# An antibody Fv for a DUF3168 protein

The target is a DUF3168 domain-containing protein from Rhodobacterales.

Target sequence: MTVAQRWPLQTAVYTRLVAQLAGEGIDGSDVPVFDHVPANPPRLHVRIDGFGVIPGSASNGRRARHDFSVHVFDDNTGTETGAGMEEVARLQPIVVAALEDWSPLVGATGITHISSNSAADSDPMTQHAVSRFSTHIGV

Starting Fv, with each chain numbered sequentially: VH: DVQLQQSGAELVRPGASVKLSCKASGYDLIYSFIHWVKQTPVHGLEWIGAIHLNTGVNAYSQKFKGKATKTADKSSSTAYMELRSLTSEDSAVYYCTIAGSGHPGLVYWGQGTLVTVSS VL: DIVMTQSPKSMSMSVGERVTLSCKASENIDKAVSWYQQKPEQSPKLLIYGASRRHTGVPDRFTGSGSATDFTLTLSSVQAEDLADYYCGQFRKRPYTFGAGTKLELK

Modelled complex:
């Protein structure tokens, strides 16, 4: 029951980000959003993952907590441009604004922004940021 | 690589509708927007809008809202555009196109579909 | 809507001459300009994106420049194969818009 909402939530978040990040890329490009990152992704891209469910135990009704992550990457591998965090730092708050307080499904609370952090990447030419979110969905 | 194959020329009457198709082939195209562009001798190139193949997310030019309806079938990687209530102003070549990776420049173009509206 | 104004409307040139085409935006569009070449009976081809970045396979004689509102496409030495219509387009704000084009002809 609560697990059944995971895929609808993921689909709603994916679709929302596709719509809200359109034209927000470098020089007015679109920002690709992936639930599965392809080989050789574009320089600036977003990945969603980490969809998890924590069942509720309220006596008068049940809401499950759903958590997920949104990753922003600026992959400058193989370029000589010294890309700092500029594009990631610009895009990350746009991602947060797209999701925060938005109700993704009927019966869901507005999404809560939990945290945003820079993340280490094994490739030093890749800048990486992670934002974590939660929502509560009633059954 | 990426190829866009458009449906054939259309000869239609005023007031009718026509549905154009654009089949995309290539790796990972479901993550791309397909753009539609109208070309006439009088107005040159006009952006109609775009559709995201995987989600069906639409963007429209206000000028074409109500005239052009875009849909997508991700299982066949095909975008469709229906033009309604056709007039002679709708006679044009219609292109579908995809931007390059990480930039807005339109790199991949279909061959174009000629629509002729005549009584 | 952002209006893209191209000039001149047409131009006649001899092979080897330097050509400069102008594209002006009605408001600041940063570097969100692309240039396209279209030959008769063909689809447009991308030449330049991001105001100055040459698309793969485009000859070095094509150079894009400009920012904000004023953009140019320069052909350092026109070749016979460069006979075409040339369009600029902006992708900074929706709806995306194109210039009316410049027709390049040989004398």
């Amino acid at each position: 029951m609560t697990v059944a909402q995971r895929w609808p939530l993921q689909t709603a978040v994916y679709t929302r980000l596709v719509a809200q990040l359109a034209g927000e890329g470098i020089d007015g490009s679109d920002v690709p959003v992936f639930d599965h990152v392809p080989a050789n992704p574009p320089r600036l891209h977003v990945r969603i993952d980490g969809f998890g469910v924590i069942p509720g135990s309220a006596s008068n009704g049940r809401r499950a907590r759903h958590d997920f992550s949104v990753h922003v990457f600026d992959d400058n591998t193989g370029t000589e441009t010294g890309a700092g965090m500029e594009e990631v730092a610009r895009l990350q708050p746009i991602v947060v604004a797209a999701l925060e307080d938005w109700s993704p499904l009927v019966g869901a609370t507005g999404i809560t922004h939990i945290s945003s952090n820079s993340a280490a990447d094994s490739d030093p030419m890749t800048q990486h940021a992670v934002s974590r979110f939660s929502t509560h969905i009633g059954v | 690589d990426v190829q866009l194959q458009q449906s054939g020329a259309e000869l239609v009457r005023p007031g009718a509708s026509v549905k154009l198709s654009c089949k995309a082939s290539g790796y990972d195209l479901i993550y791309s927007f397909i753009h539609w562009v109208k070309q006439t001798p009088v107005h040159g190139l006009e952006w109609i809008g775009a559709i995201h193949l995987n989600t069906g997310v639409n963007a429209y030019s206000q000028k074409f809202k109500g005239k052009a309806t875009k849909t997508a079938d991700k299982s066949s990687s095909t975008a469709y555009m229906e033009l309604r209530s056709l007039t002679s102003e709708d006679s044009a070549v219609y292109y579908c196109t995809i931007a390059g990776s990480g930039h807005p420049g339109l790199v991949y173009w279909g061959q174009g579909t000629l629509v002729t509206v005549s009584s | 809507d952002i209006v893209m104004t191209q000039s001149p409307k047409s131009m006649s040139m001899s092979v080897g001459e330097r050509v400069t085409l102008s594209c002006k935006a009605s408001e600041n569009i940063d570097k969100a300009v692309s240039w396209y070449q279209q030959k008769p009976e063909q689809s447009p081809k991308l030449l330049i994106y991001g105001a100055s970045r040459r698309h793969t396979g485009v000859p070095d004689r094509f150079t894009g420049s400009g920012s904000a509102t004023d953009f140019t496409l320069t052909l350092s030495s026109v070749q016979a194969e460069d006979l075409a219509d040339y369009y600029c387009g902006q992708f900074r704000k929706r709806p995306y818009t194109f210039g009316a084009g410049t027709k390049l002809e040989l004398k």

All structures and binding effects here are computed predictions, not measurements.

## The rim and the helix contacts

Q: Heavy-chain D28 grazes target P38, and light-chain K31 grazes target D27. What do heavy-chain D28S and light-chain K31R do?

A: Predicted affinity is essentially unchanged, so the starting design remains the template, the best design so far. S28 makes no lasting contact and R31 still only brushes D27, suggesting that both positions are peripheral.

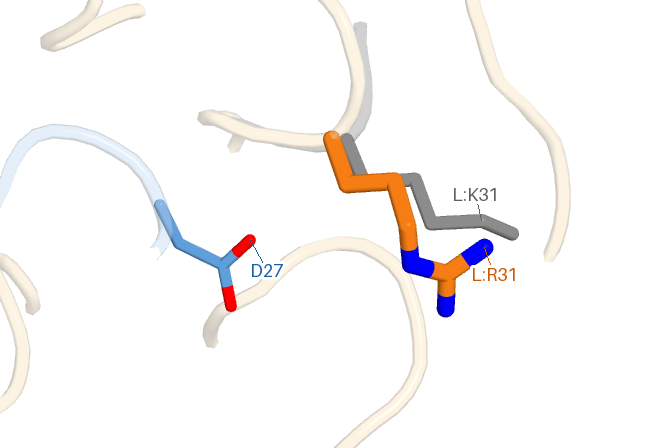
Light-chain K31R beside target D27, with the old side chain in gray, the new one in orange and target residues in blue. These views use one predicted model apiece and draw its polar contacts as dashes; the text counts only contacts that most of the models share.

Q: Heavy-chain H52 rests on target V18, while light-chain R94 lies against target A22 and forms a salt bridge with D30. How does a variant with H52G and R94K fare?

A: Predicted affinity is far lower, and no reliable pose emerges. Glycine removes the ring covering V18, and lysine keeps the charge but lacks arginine's broad hydrogen-bonding tip. Either loss could be responsible.

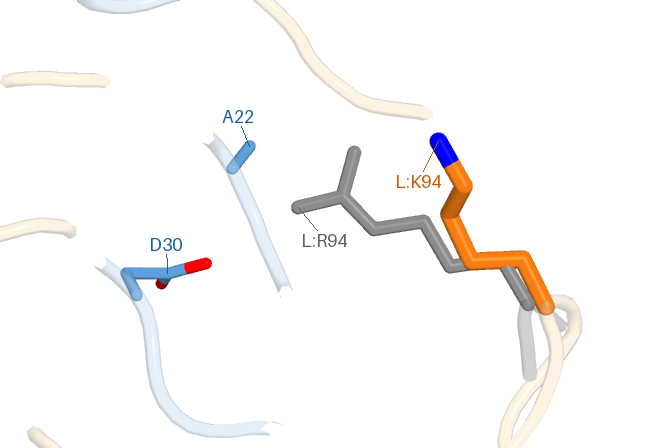
Light-chain R94K near target A22 and D30, overlaid on the template's pose.

Q: Heavy-chain Y27 has no steady target contact, and heavy-chain T55 sits against target Y14 and T15. What follows from Y27I with T55M?

A: The variant has much lower predicted affinity and cannot be placed confidently. Methionine may be too long for threonine's spot on the helix, or Y27 may support the shape of CDR-H1.

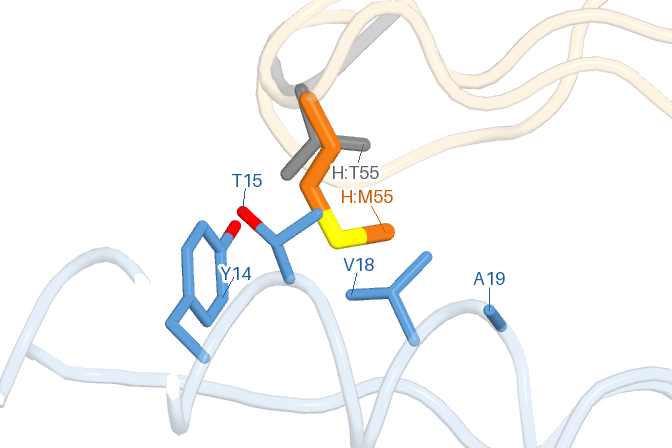
Heavy-chain T55M near target Y14, T15, V18 and A19, overlaid on the template's pose.

Q: Heavy-chain V57 covers target V18 and A19, and light-chain A32 meets target D27. What if they trade side chains, through V57A and A32V?

A: Predicted affinity ends up far lower, with no dependable binding geometry. Alanine probably covers less of the hydrophobic helix surface, while valine may crowd D27.

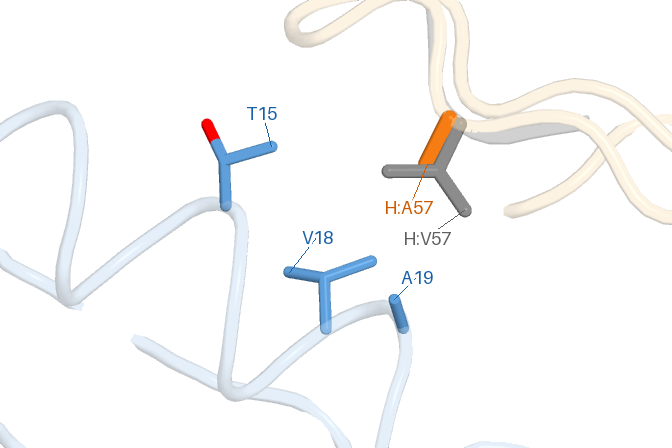
Heavy-chain V57A near target T15, V18 and A19, overlaid on the template's pose.

Q: Heavy-chain F33 contacts target V18, A22 and D30, and light-chain Y96 skims target G28 and D30. What comes of F33L and Y96L?

A: Predicted affinity is sharply lower, and the model settles on no clear pose. Leucine may lack the broad face needed at position 33 to span the helix and the following loop, though Y96L could also contribute.

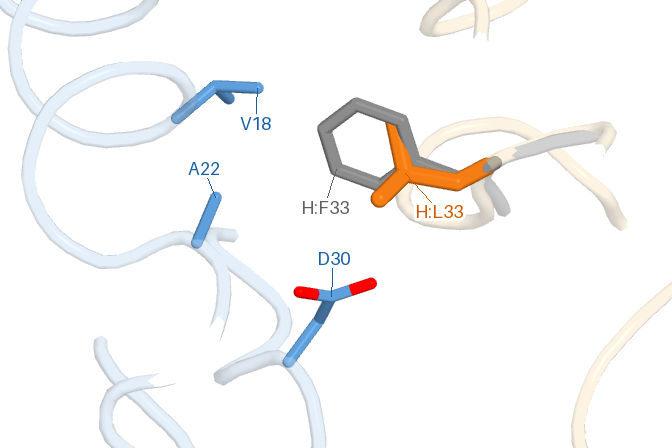
Heavy-chain F33L near target V18, A22 and D30, overlaid on the template's pose.

## CDR-H2 and CDR-H3

Q: Heavy-chain N54 lies against target Y14 and hydrogen-bonds to it. Heavy-chain G102 lightly touches target S29 and P42. What is the effect of N54M plus G102F?

A: The pair gives far lower predicted affinity and an uncertain placement. Methionine cannot replace asparagine's hydrogen bond, and a phenyl ring may not fit where glycine sat.

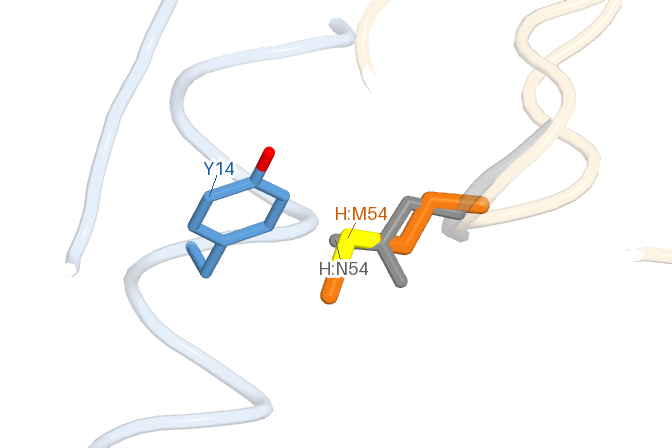
Heavy-chain N54M beside target Y14.

Q: Heavy-chain S101 just reaches target P42, and its neighbor G102 skims S29 and P42. How do S101N and G102I compare with the template?

A: Predicted affinity is lower. N101 settles against P42, I102 meets target R43, and light-chain Y96 gains a hydrogen bond to the target G28 backbone. These added contacts do not explain the decline; perhaps CDR-H3 needs glycine's flexibility.

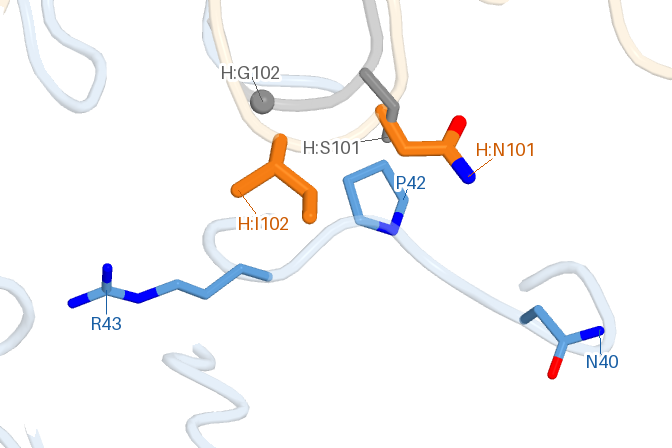
Heavy-chain S101N and G102I with target N40, P42 and R43.

## CDR-H1 and the light-chain loops

Q: Heavy-chain F33 spans target V18, A22 and D30, while light-chain A32 sits against target D27. What happens with F33W and A32G?

A: Predicted affinity is higher, and this variant becomes the template. W33 keeps all three partners, G32 only grazes D27, and light-chain R92 now lies against that aspartate. The larger ring may cover its patch more fully, and glycine may make room for R92. The two effects cannot be separated here.

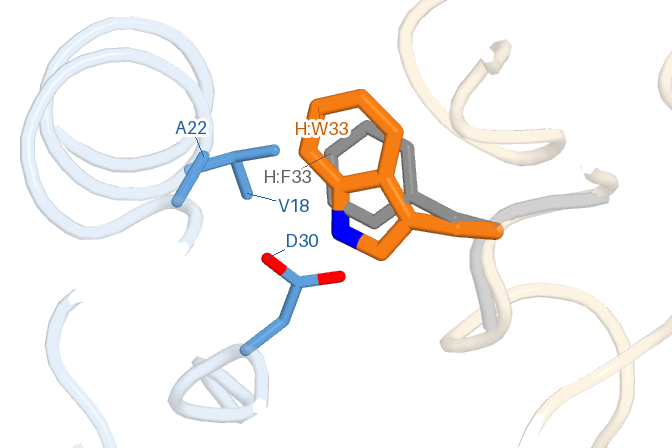
Heavy-chain F33W with target V18, A22 and D30.

Q: Heavy-chain Y31 rests on target F34 and hydrogen-bonds to D35 and the H36 backbone. Heavy-chain N54 hydrogen-bonds to target Y14. Where do Y31G and N54F lead?

A: They lead to lower predicted affinity. G31 has no steady contact, F54 lies against Y14 without the hydrogen bond, and heavy-chain T55 loses target T15. The extra ring at 54 apparently cannot make up for these losses.

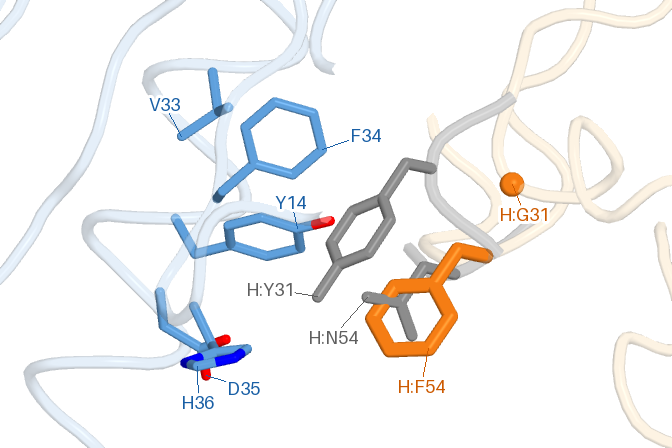
Heavy-chain Y31G and N54F with target Y14, V33, F34, D35 and H36.

Q: Heavy-chain T55 contacts target Y14 and T15, and light-chain G50 sits at the edge of target D27. What about T55N with G50Y?

A: Predicted affinity comes out much lower, without a trustworthy pose. Asparagine lacks threonine's methyl group for packing on the helix, and tyrosine may collide with the D27 loop.

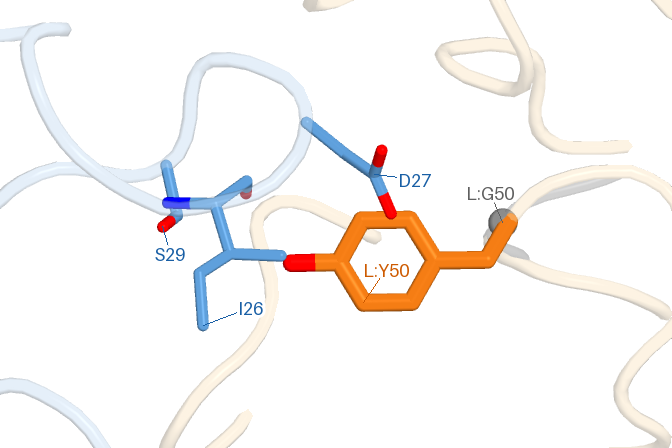
Light-chain G50Y near target I26, D27 and S29, overlaid on the template's pose.

Q: Heavy-chain Y31 engages target F34, D35 and H36, and heavy-chain P104 presses against target D27 and S29. What changes with Y31R and P104S?

A: The predicted affinity is lower than the template's, and the pose shifts. R31 keeps F34 but loses both hydrogen bonds. S104 touches S29 and hydrogen-bonds to the D27 backbone, which may be poor compensation for proline's rigid packing surface.

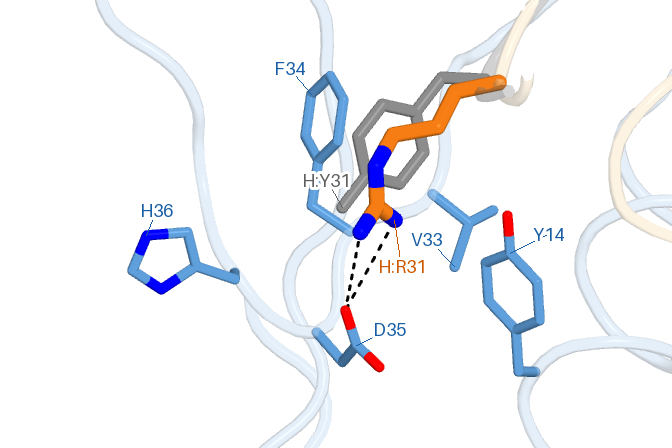
Heavy-chain Y31R with target Y14, V33, F34, D35 and H36.

Q: Light-chain G50 brushes target D27, and light-chain R92 lies against it. What do G50P and R92H bring?

A: Far lower predicted affinity results, and the complex has no well-defined arrangement. Proline may distort CDR-L2, while histidine, shorter and mostly neutral, is probably a poorer neighbor for aspartate.

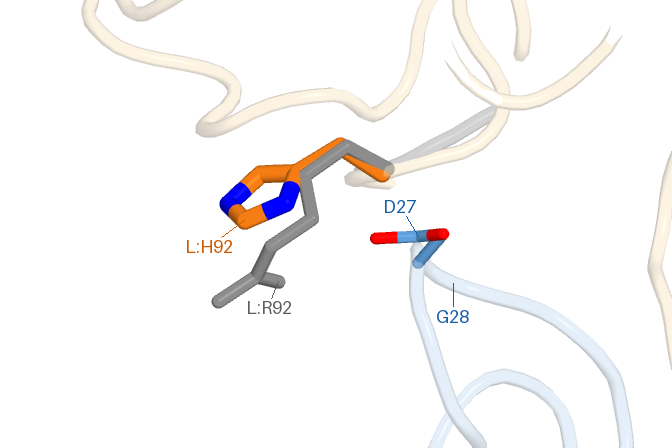
Light-chain R92H near target D27 and G28, overlaid on the template's pose.

Q: Light-chain G32 grazes target D27, which R92 contacts more fully. How does the Fv respond to G32Y and R92T?

A: It has lower predicted affinity and adopts a different pose. Y32 lands on target T77, G78 and T79, and T92 makes no steady contact. Added bulk and the loss of arginine plausibly disfavor the original fit around D27.

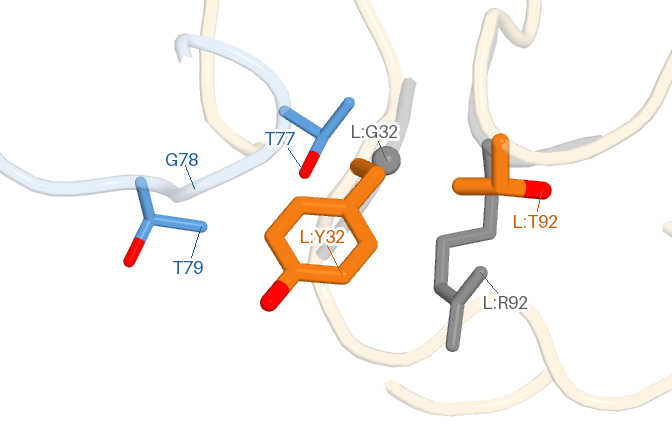
Light-chain G32Y and R92T with target T77, G78 and T79, with the template overlaid on the new pose.

## The CDR3 loops and their neighbors

Q: Heavy-chain S101 barely reaches target P42, and light-chain Y96 skims target G23, G28 and D30. What does S101N do together with Y96M?

A: This variant has higher predicted affinity and takes over as the template. N101 again sits against P42, M96 has no steady target contact, and heavy-chain Y31 loses its hydrogen bond to the target H36 backbone. Asparagine's longer reach may help, which would point to G102I as the earlier liability. Neither S101N nor Y96M is tested alone, however.

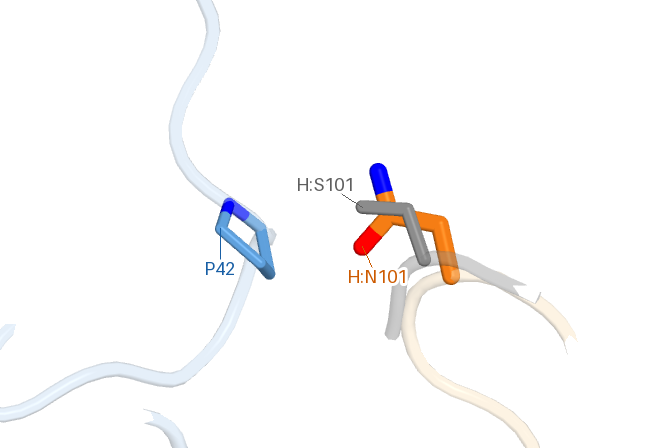
Heavy-chain S101N beside target P42.

Q: Heavy-chain D28 now has no lasting target contact, and heavy-chain P104 rests on target D27 and S29. What is the result of D28A and P104T?

A: Predicted affinity is lower, even though heavy-chain Y31 regains its bond to target H36. A28 grazes target P38, and T104 contacts G28 and S29 but not D27. Since the earlier variant carrying D28S was neutral, losing proline is the likelier cause.

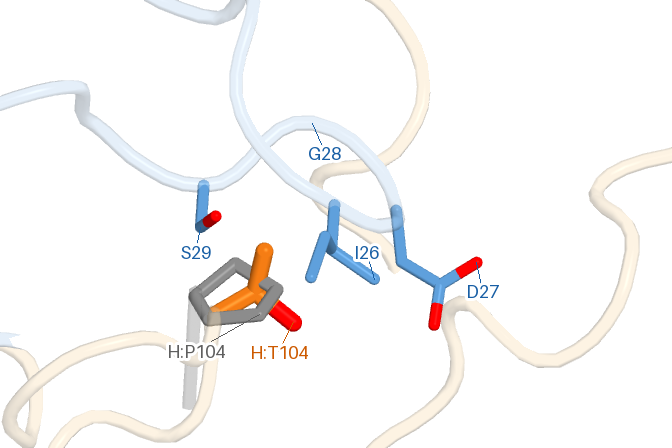
Heavy-chain P104T with target I26, D27, G28 and S29.

Q: Heavy-chain W33 covers target V18, A22 and D30, and light-chain G32 just touches target D27. How do W33Y and G32L turn out?

A: Predicted affinity is far lower, and no convincing pose remains. Tyrosine offers less ring surface and may bury a hydroxyl. Leucine may crowd D27, in line with the valine and tyrosine variants at light-chain position 32.

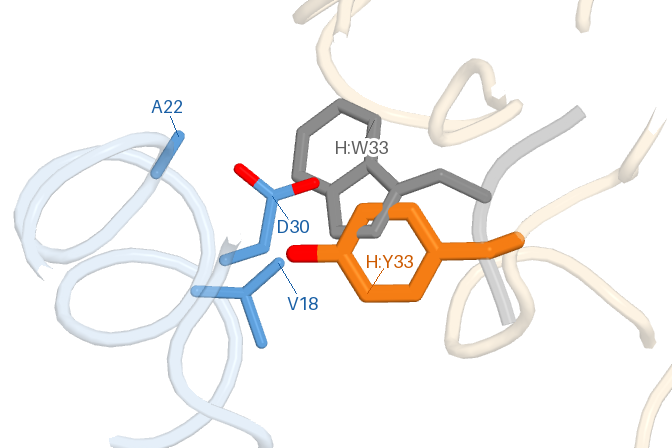
Heavy-chain W33Y near target V18, A22 and D30, overlaid on the template's pose.

## What this target wants

The best design carries heavy-chain F33W and S101N with light-chain A32G and Y96M. Its predicted affinity is higher than that of the starting design, and its interface is modelled with moderate confidence.

Final Fv: VH: DVQLQQSGAELVRPGASVKLSCKASGYDLIYSWIHWVKQTPVHGLEWIGAIHLNTGVNAYSQKFKGKATKTADKSSSTAYMELRSLTSEDSAVYYCTIAGNGHPGLVYWGQGTLVTVSS VL: DIVMTQSPKSMSMSVGERVTLSCKASENIDKGVSWYQQKPEQSPKLLIYGASRRHTGVPDRFTGSGSATDFTLTLSSVQAEDLADYYCGQFRKRPMTFGAGTKLELK

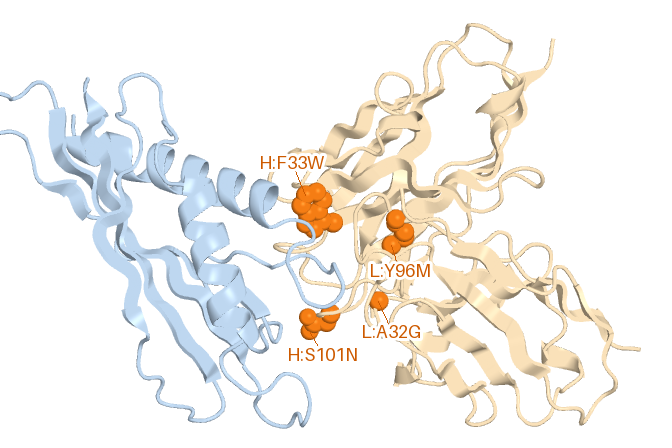
The final complex, with the target in pale blue, the binder in pale orange and side chains that differ from the start as orange spheres.

Because every variant pairs two mutations, preferences at single positions are inferences. On and beside the target helix, the predictions favor a broad aromatic at heavy-chain 33, preferably tryptophan, across V18, A22 and D30. They also favor keeping heavy-chain H52 and hydrophobic V57 over V18, compact T55 against Y14 and T15, and N54 as a hydrogen-bond partner for Y14.

Along the target's acidic loop, they favor light-chain arginines, with R94 forming a salt bridge to D30 and R92 lying against D27. Heavy-chain P104 supplies a rigid surface for D27 and S29. Farther out, heavy-chain Y31 provides an aromatic partner for target F34, and N101 reaches target P42. Light-chain M96 is accepted without a steady contact of its own.

The predictions argue against enlarging the glycines at light-chain 32 and 50 or heavy-chain 102, trimming the side chains that cover V18, and replacing either arginine or the proline. An extra contact or hydrogen bond does not ensure higher predicted affinity, especially when it comes at the expense of these features.